# Nanobody design against a PepSY domain-containing protein from Siccirubricoccus

Target sequence: MRIVLTFLLLLATSALAQEPAWLTPDQVRIVLQARGFTDIEGLERQGNDFVVRQAKRYGTPVRDLRLDAVTGQPREAPLLTEAQAREMLRDRGYTEVTEIGREGDTIHLRAVREGTPTEISIDARTGVVKR

Starting nanobody, numbered sequentially along the chain: QVQLQESGGGLVQAGGSLRLSCAASGTILDINAMGWYRQAPGKEREFVATILFNGYTFYADSVKGRFTISRDNAKNTVYLQMNSLKPEDTAVYYCAVSEEVALIFRPGYAYWGQGTQVTVSS

Backbone model:
């Protein structure tokens, strides 16, 4: 009993103690959905990444997505089109969205928020507002 | 800086309801996720619920069906309606916000309020 219990306890403790604090698949799924992805297939963790074999982004087929498993930051993901950025920003209260330029992973846009004209910059893969 | 002000905590009998509020203010670029965590005495802080900028919600299994998260974008305010409260819901409830949707799930990367006490008596 002591040898078997000690062996089982060590295995359980070692496995739990060695698991890093990654996002769960359910959390990654909701993050992807917030970024405009649907029909998500082949979501799995590979090392420190989550991969998605295929999905749609605002109706457009995409393949081979890759995200950091700790932070959810995209490593391999399509860039937002102007139409997709407009759709995503509409849900955040931006209207009359017009792309005025792109620089690396940053999209520069003109928009209206709460009736006020504004200029914003967003991450081209996630849509997160940047300074 | 981001400042978060929670309110609405208190003492309630089991089966009762409370509504928490959290208003965000300060130098905020764009809040992409707002949510709630809780911490009972002697336990680690645990995720409760989040609402994302696109209106999508995500709940911990322990509160699903009993708690409802919502937000008022004009006020930069998130609410947590807590129904059918149980003694095990007793905790300090912390508001959290994040500029990136995935980071609401990473306690070290979110902005935090000071917390509001919820006590559910049997």
């Amino acid at each position: 009993m002591r040898i078997v219990l000690t062996f089982l306890l060590l295995l359980a403790t070692s496995a739990l103690a060695q698991e890093p604090a990654w996002l769960t698949p359910d959390q990654v799924r909701i993050v992807l959905q917030a970024r405009g992805f649907t029909d998500i297939e082949g979501l799995e963790r590979q090392g420190n990444d989550f991969v998605v074999r295929q999905a749609k982004r605002y109706g457009t087929p995409v393949r081979d997505l890759r995200l950091d498993a700790v932070t959810g930051q995209p490593r391999e993901a399509p860039l937002l089109t102007e139409a997709q950025a407009r759709e995503m920003l509409r849900d955040r209260g931006y209207t009359e969205v017009t792309e005025i330029g792109r620089e690396g992973d940053t999209i520069h846009l003109r928009a209206v928020r709460e009736g006020t004209p504004t200029e914003i910059s967003i991450d081209a893969r996630t849509g997160v507002v940047k300074r | 800086q981001v400042q978060l002000q929670e309110s609405g905590g208190g003492l309630v009998q089991a089966g009762g309801s409370l509504r928490l509020s959290c208003a965000a203010s300060g130098t905020i670029l764009d809040i992409n996720a707002m949510g709630w965590y809780r911490q009972a005495p002697g336990k680690e802080r645990e995720f409760v619920a989040t609402i994302l900028f696109n209106g999508y919600t995500f709940y911990a299994d322990s509160v699903k069906g009993r708690f409802t998260i919502s937000r008022d974008n004009a006020k930069n305010t998130v609410y947590l309606q807590m129904n059918s409260l149980k003694p095990e819901d007793t905790a300090v409830y912390y508001c959290a916000v994040s500029e990136e949707v995935a980071l609401i799930f990473r306690p070290g990367y979110a902005y935090w309020g000071q917390g509001t006490q919820v006590t559910v008596s049997s």

Nothing here was measured in the lab; the structures and the effect of every substitution are computed predictions.

Round 1. With L52->F in CDR2 and E99->Y in CDR3, the nanobody is predicted to bind better, and this becomes the running best. L52 only grazes target I30 and A34, whereas the larger phenylalanine lies against both, plausibly filling space over this hydrophobic helix face. Position 99 just brushes target V128 before and after, though neighbouring E100 gains a hydrogen bond to target Q73. The contacts point toward F52, but neither substitution is tested alone.

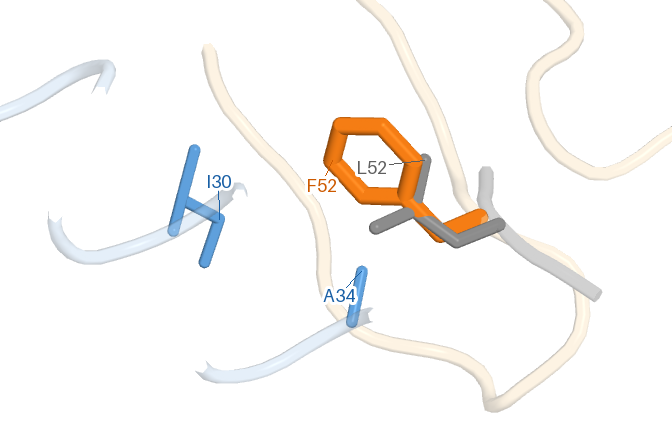
L52->F beside target I30 and A34, with the old side chain gray, the new one orange and target residues blue. These views use one predicted model apiece and draw its polar contacts as dashes; the description keeps to bonds found in a majority of the models.

Round 2. L29->F in CDR1 leaves predicted binding about the same, so the running best stands. The leucine rests on target K130, while the ring settles against target R113 and E114, and binder D30 loses its salt bridge to R113. Gains and losses may simply cancel.

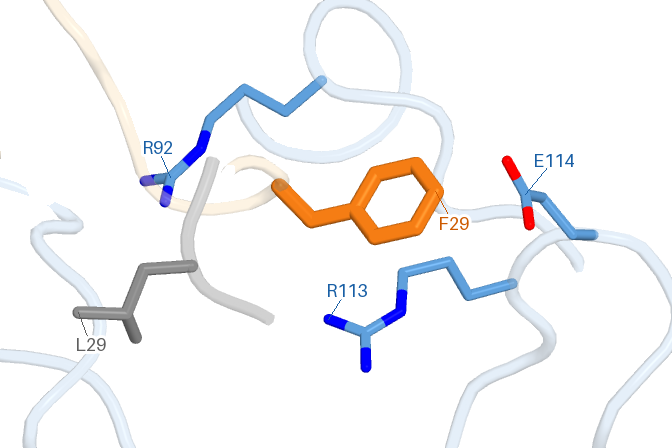
L29->F with target R92, R113 and E114, the old binder laid onto the new pose.

Round 3. L29->H also makes no real difference to predicted binding and is set aside. Histidine lies against target K130 as leucine does, and binder D30 adds a salt bridge to target R131. Position 29 seems tolerant of both polar and hydrophobic side chains.

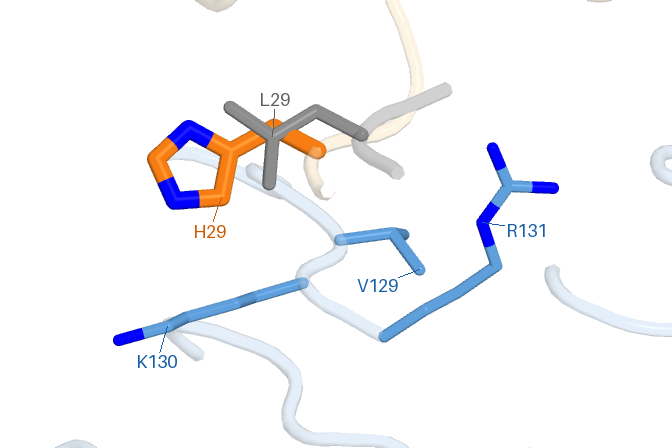
L29->H with target V129, K130 and R131.

Round 4. The CDR2 substitution F58->I is predicted to bind far worse and is dropped. The phenylalanine spans target D26, Q27 and I30; isoleucine keeps Q27 and I30 but no longer reaches D26. The pose also shifts, and binder A102 leaves target G72. That rearrangement may matter more than the modest local loss.

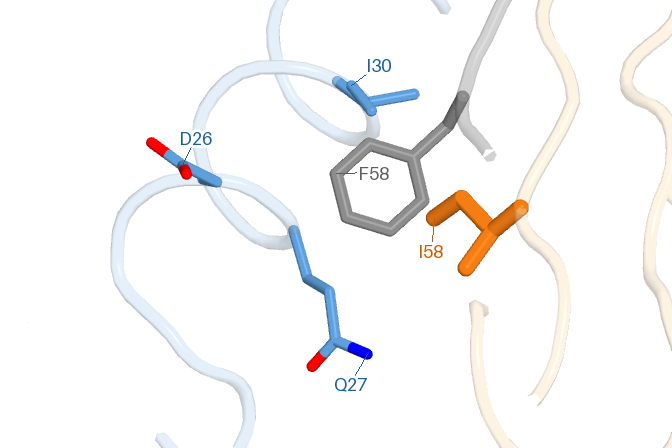
F58->I with target D26, Q27 and I30.

Round 5. F52->R gives a design predicted to bind worse, so F52 stays. Arginine still meets target A34 but gives up I30, and a charged group is probably a poor partner for this nonpolar patch. In CDR1, D30 loses its salt bridge to target R113 and N32 its hydrogen bond to target R92.

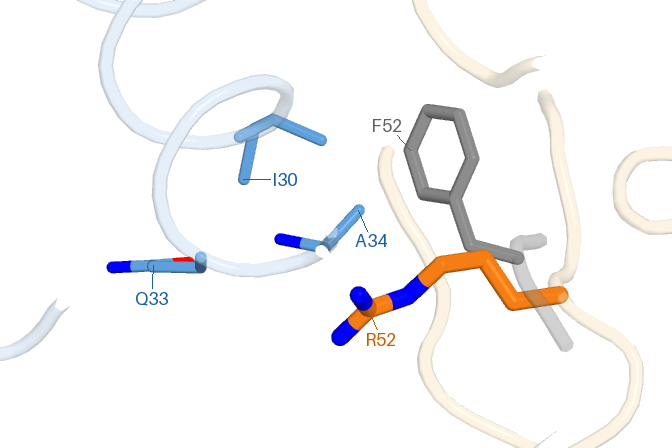
F52->R with target I30, Q33 and A34.

Round 6. After N32->A in CDR1, the nanobody is predicted to bind better, and the substitution joins F52 and Y99 in the running best. The asparagine hydrogen-bonds to target R92, which alanine hardly reaches. In exchange, binder I28 settles on target K130 and forms a backbone-to-backbone hydrogen bond with R131, while binder D30 gains a hydrogen bond to target Y94. The smaller side chain probably lets CDR1 sit more snugly against the target's C-terminal end.

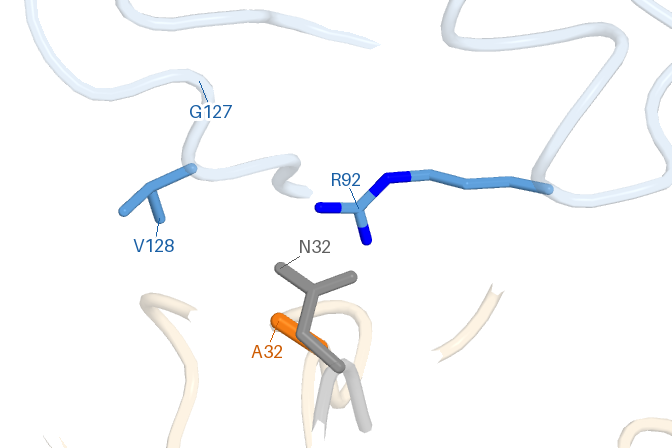
N32->A with target R92, G127 and V128.

Round 7. Combining F52->L with F105->I in CDR3 is predicted to bind far worse, and both are discarded. Leucine again only skims target I30 and A34. F105 covers target L23, Q27, I30 and V31, but isoleucine finds no lasting contact. The pose shifts, and CDR1 loses both the I28 contacts and the salt bridge from D30 to target R92. Removing both rings from the same helix probably unseats the binder, though their shares cannot be separated.

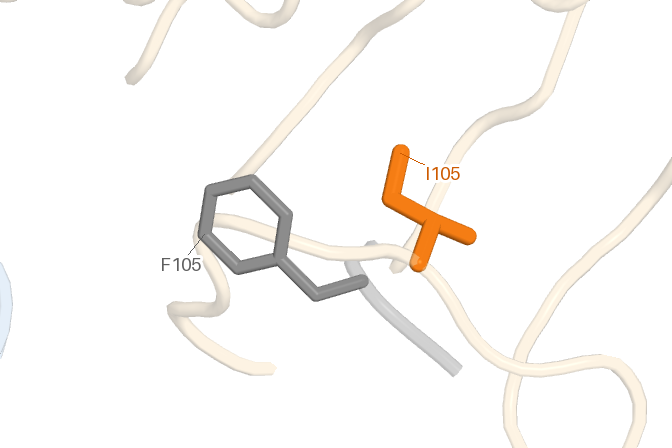
F105->I, the old binder laid onto the new pose, with no target residue close enough to draw.

Round 8. A32->P together with L103->A in CDR3 is predicted to bind worse, leaving the running best unchanged. Proline, like alanine, is at the edge of contact with target R92. L103 lightly brushes target T71 and Q73, and alanine loses even that. Binder R106 also loses its hydrogen bond to the backbone of target V70. Since the direct contacts are so slight, altered loop shape may be responsible.

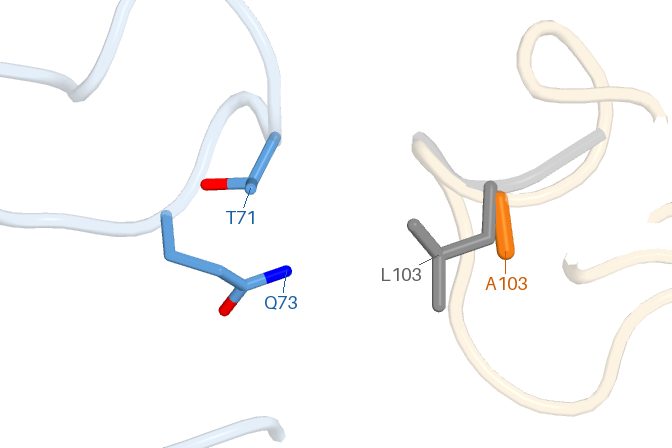
L103->A with target T71 and Q73.

Round 9. The pair I28->D and F105->L is predicted to bind worse and is not kept. Aspartate gives up the contact with target K130 and the backbone hydrogen bond to R131, forming no salt bridge despite these basic neighbours. Leucine at 105 holds target L23 and Q27 but falls short of I30 and V31. Either loss could account for the result.

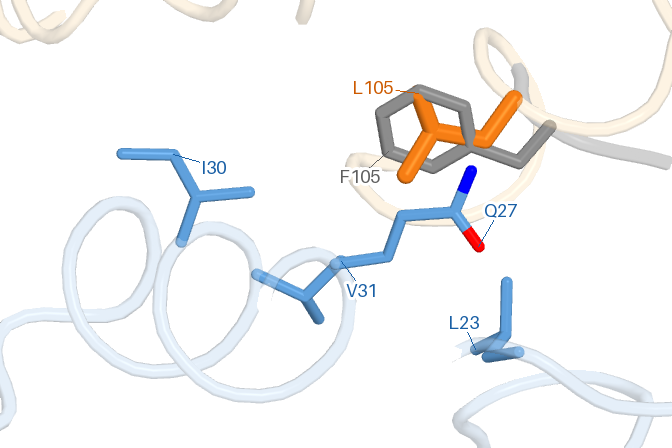
F105->L with target L23, Q27, I30 and V31.

Round 10. With F52->K and F53->M in CDR2, the design is predicted to bind far worse and is rejected. Before the change, F52 lies on target I30 and A34, and F53 on M88, D91 and R92 of another target helix. The variant cannot be placed reliably, so its contacts are unknown. Swapping adjacent rings for flexible chains, one of them charged, may remove the surface that bridges these helices.

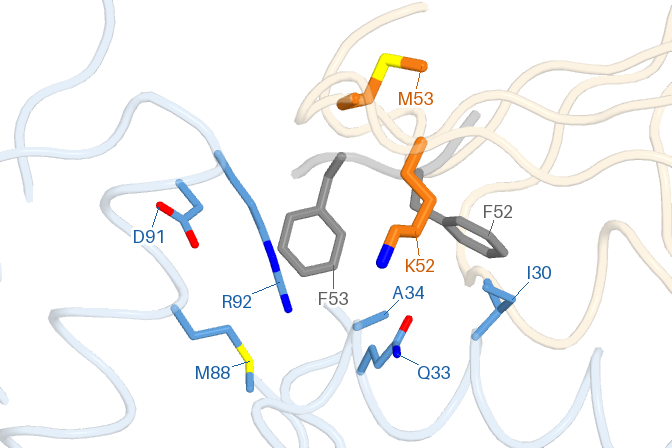
F52->K and F53->M with target I30, Q33, A34, M88, D91 and R92.

Round 11. F52->M with F105->Y is likewise predicted to bind far worse, and the running best holds. Methionine keeps target I30 and A34. Tyrosine keeps target L23, Q27 and V31 but loses I30, and binder E100 lets go of target Q73. The added hydroxyl may fit badly, or methionine may fill its site less well, but the contacts do not explain so large a drop.

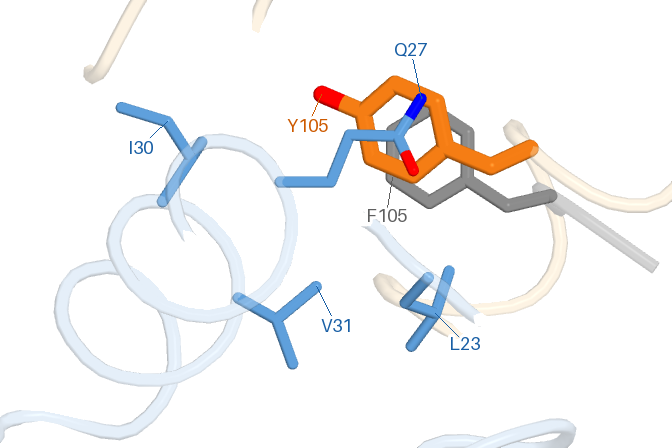
F105->Y with target L23, Q27, I30 and V31.

Round 12. T57->S in CDR2 and E100->L in CDR3 yield a design predicted to bind far worse, so neither is carried forward. T57 has only a glancing contact with target I30, which serine loses. E100 forms a salt bridge with target R35, hydrogen-bonds to Q73 and rests on V128; leucine merely grazes Q73. Losing the carboxylate at this polar site is the likelier cause, although it is not isolated.

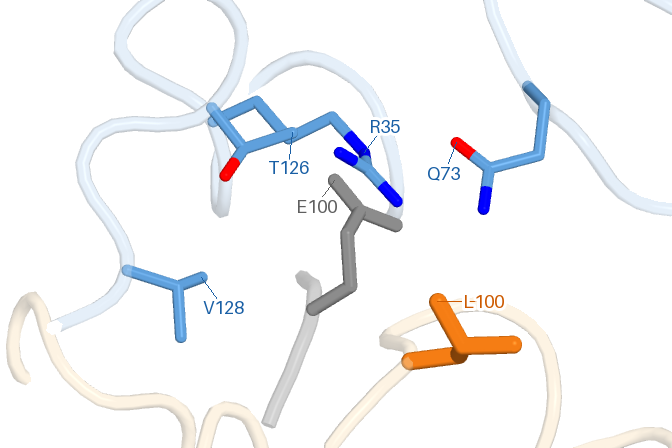
E100->L with target R35, Q73, T126 and V128.

Round 13. F58->D plus R106->L in CDR3 is predicted to bind about as well as the running best, which remains in place. Aspartate retains only target I30. Leucine forfeits the arginine's hydrogen bonds to the backbone of target P20, A21 and V70, and instead lies against V70 and T71. The contacts do not explain why this is tolerated when F58->I is not. The substitutions may compensate for each other, but a ring at 58 is evidently not essential in every context.

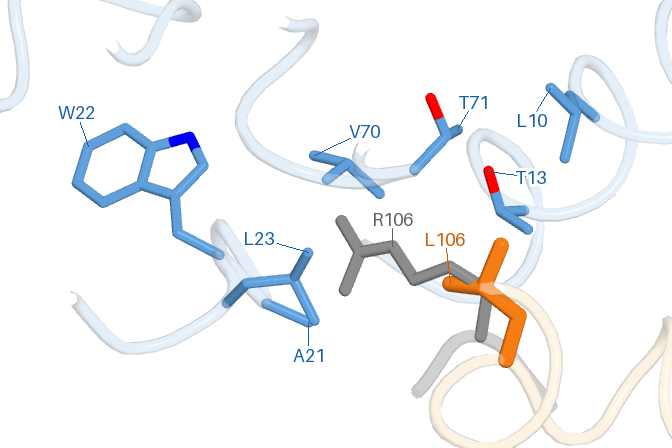
R106->L with target L10, T13, A21, W22, L23, V70 and T71.

Round 14. Predicted binding is essentially unchanged by F53->Y and Y99->E, and they are not adopted. Tyrosine preserves the contacts with target M88, D91 and R92 and adds a hydrogen bond to the backbone of A34. Glutamate, replacing a marginal contact with target V128, forms a salt bridge to K130. However, binder I28 and L29 both leave K130, and I28 loses its backbone bond to target R131, which may offset the gains.

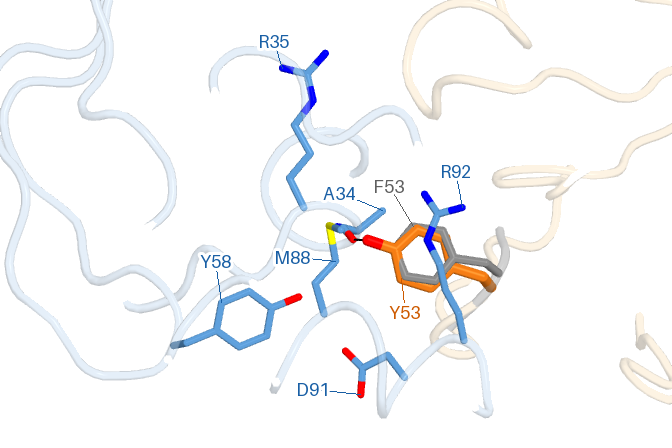
F53->Y with target A34, R35, Y58, M88, D91 and R92.

Round 15. The design carrying F52->W and R106->W is predicted to bind far worse and is dropped. No trustworthy pose emerges, so nothing can be said of what replaces F52 on target I30 and A34, or the R106 bonds to the target backbone. Tryptophan may be too bulky at one site or both.

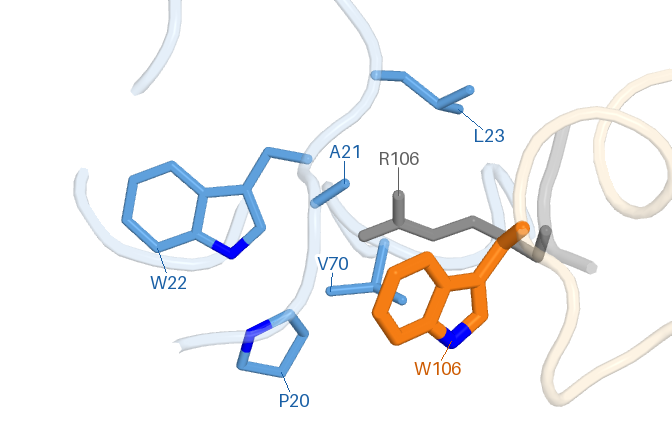
R106->W with target P20, A21, W22, L23 and V70.

Round 16. On its own, I28->Y is predicted to bind worse, so isoleucine stays. Tyrosine lies against target R131 but loses the backbone hydrogen bond to it, along with the contact with K130. Binder F53 also slips off target M88. The branched isoleucine probably holds CDR1 in a better position for backbone pairing.

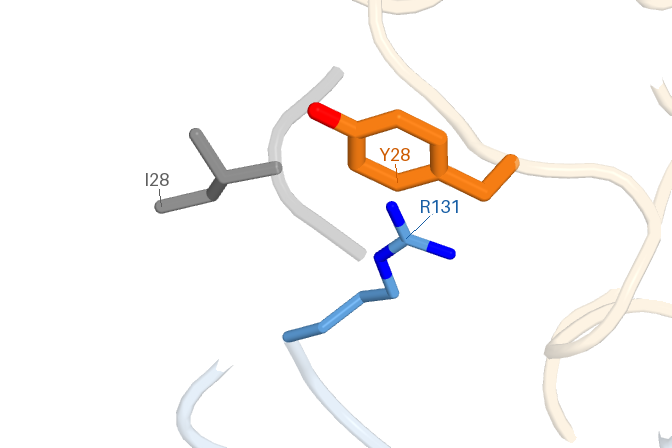
I28->Y with target R131, the old binder laid onto the new pose.

The overall best is the round 6 design, carrying N32->A, L52->F and E99->Y. It is predicted to bind far better than the starting nanobody, with a confidently modelled interface.

Final sequence: QVQLQESGGGLVQAGGSLRLSCAASGTILDIAAMGWYRQAPGKEREFVATIFFNGYTFYADSVKGRFTISRDNAKNTVYLQMNSLKPEDTAVYYCAVSYEVALIFRPGYAYWGQGTQVTVSS

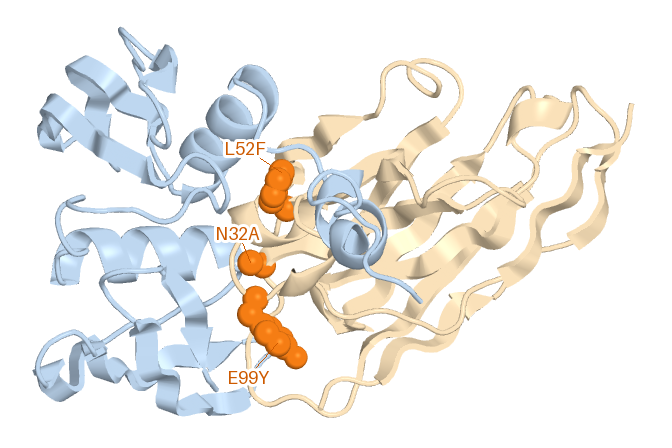
The whole final complex, with the target pale blue, the binder pale orange and side chains that differ from the start as orange spheres.

Against this target, the predictions favor phenylalanines at binder positions 52 and 105, covering the hydrophobic surface formed by target L23, I30, V31 and A34. Every design that replaces either is predicted to bind worse, although most carry another substitution too. Binder Y56 and F58 extend this cover, and position 53 appears to suit phenylalanine or tyrosine against target M88, D91 and R92.

Around that core, the predictions favor acidic residues facing the target's arginines: binder E100 at R35, and binder D30, never itself varied, at R92, R113 and R131. In CDR1 they favor a small alanine at 32 and isoleucine at 28, preserving the backbone pairing with target R131. Binder positions 29 and 99 look more forgiving, and R106 can give way to leucine, at least alongside D58. The predictions argue against a positive charge at 52, isoleucine at 58, tyrosine at 28 and probably a hydrophobic residue at 100, and against adding polar contacts at the expense of CDR1's fit.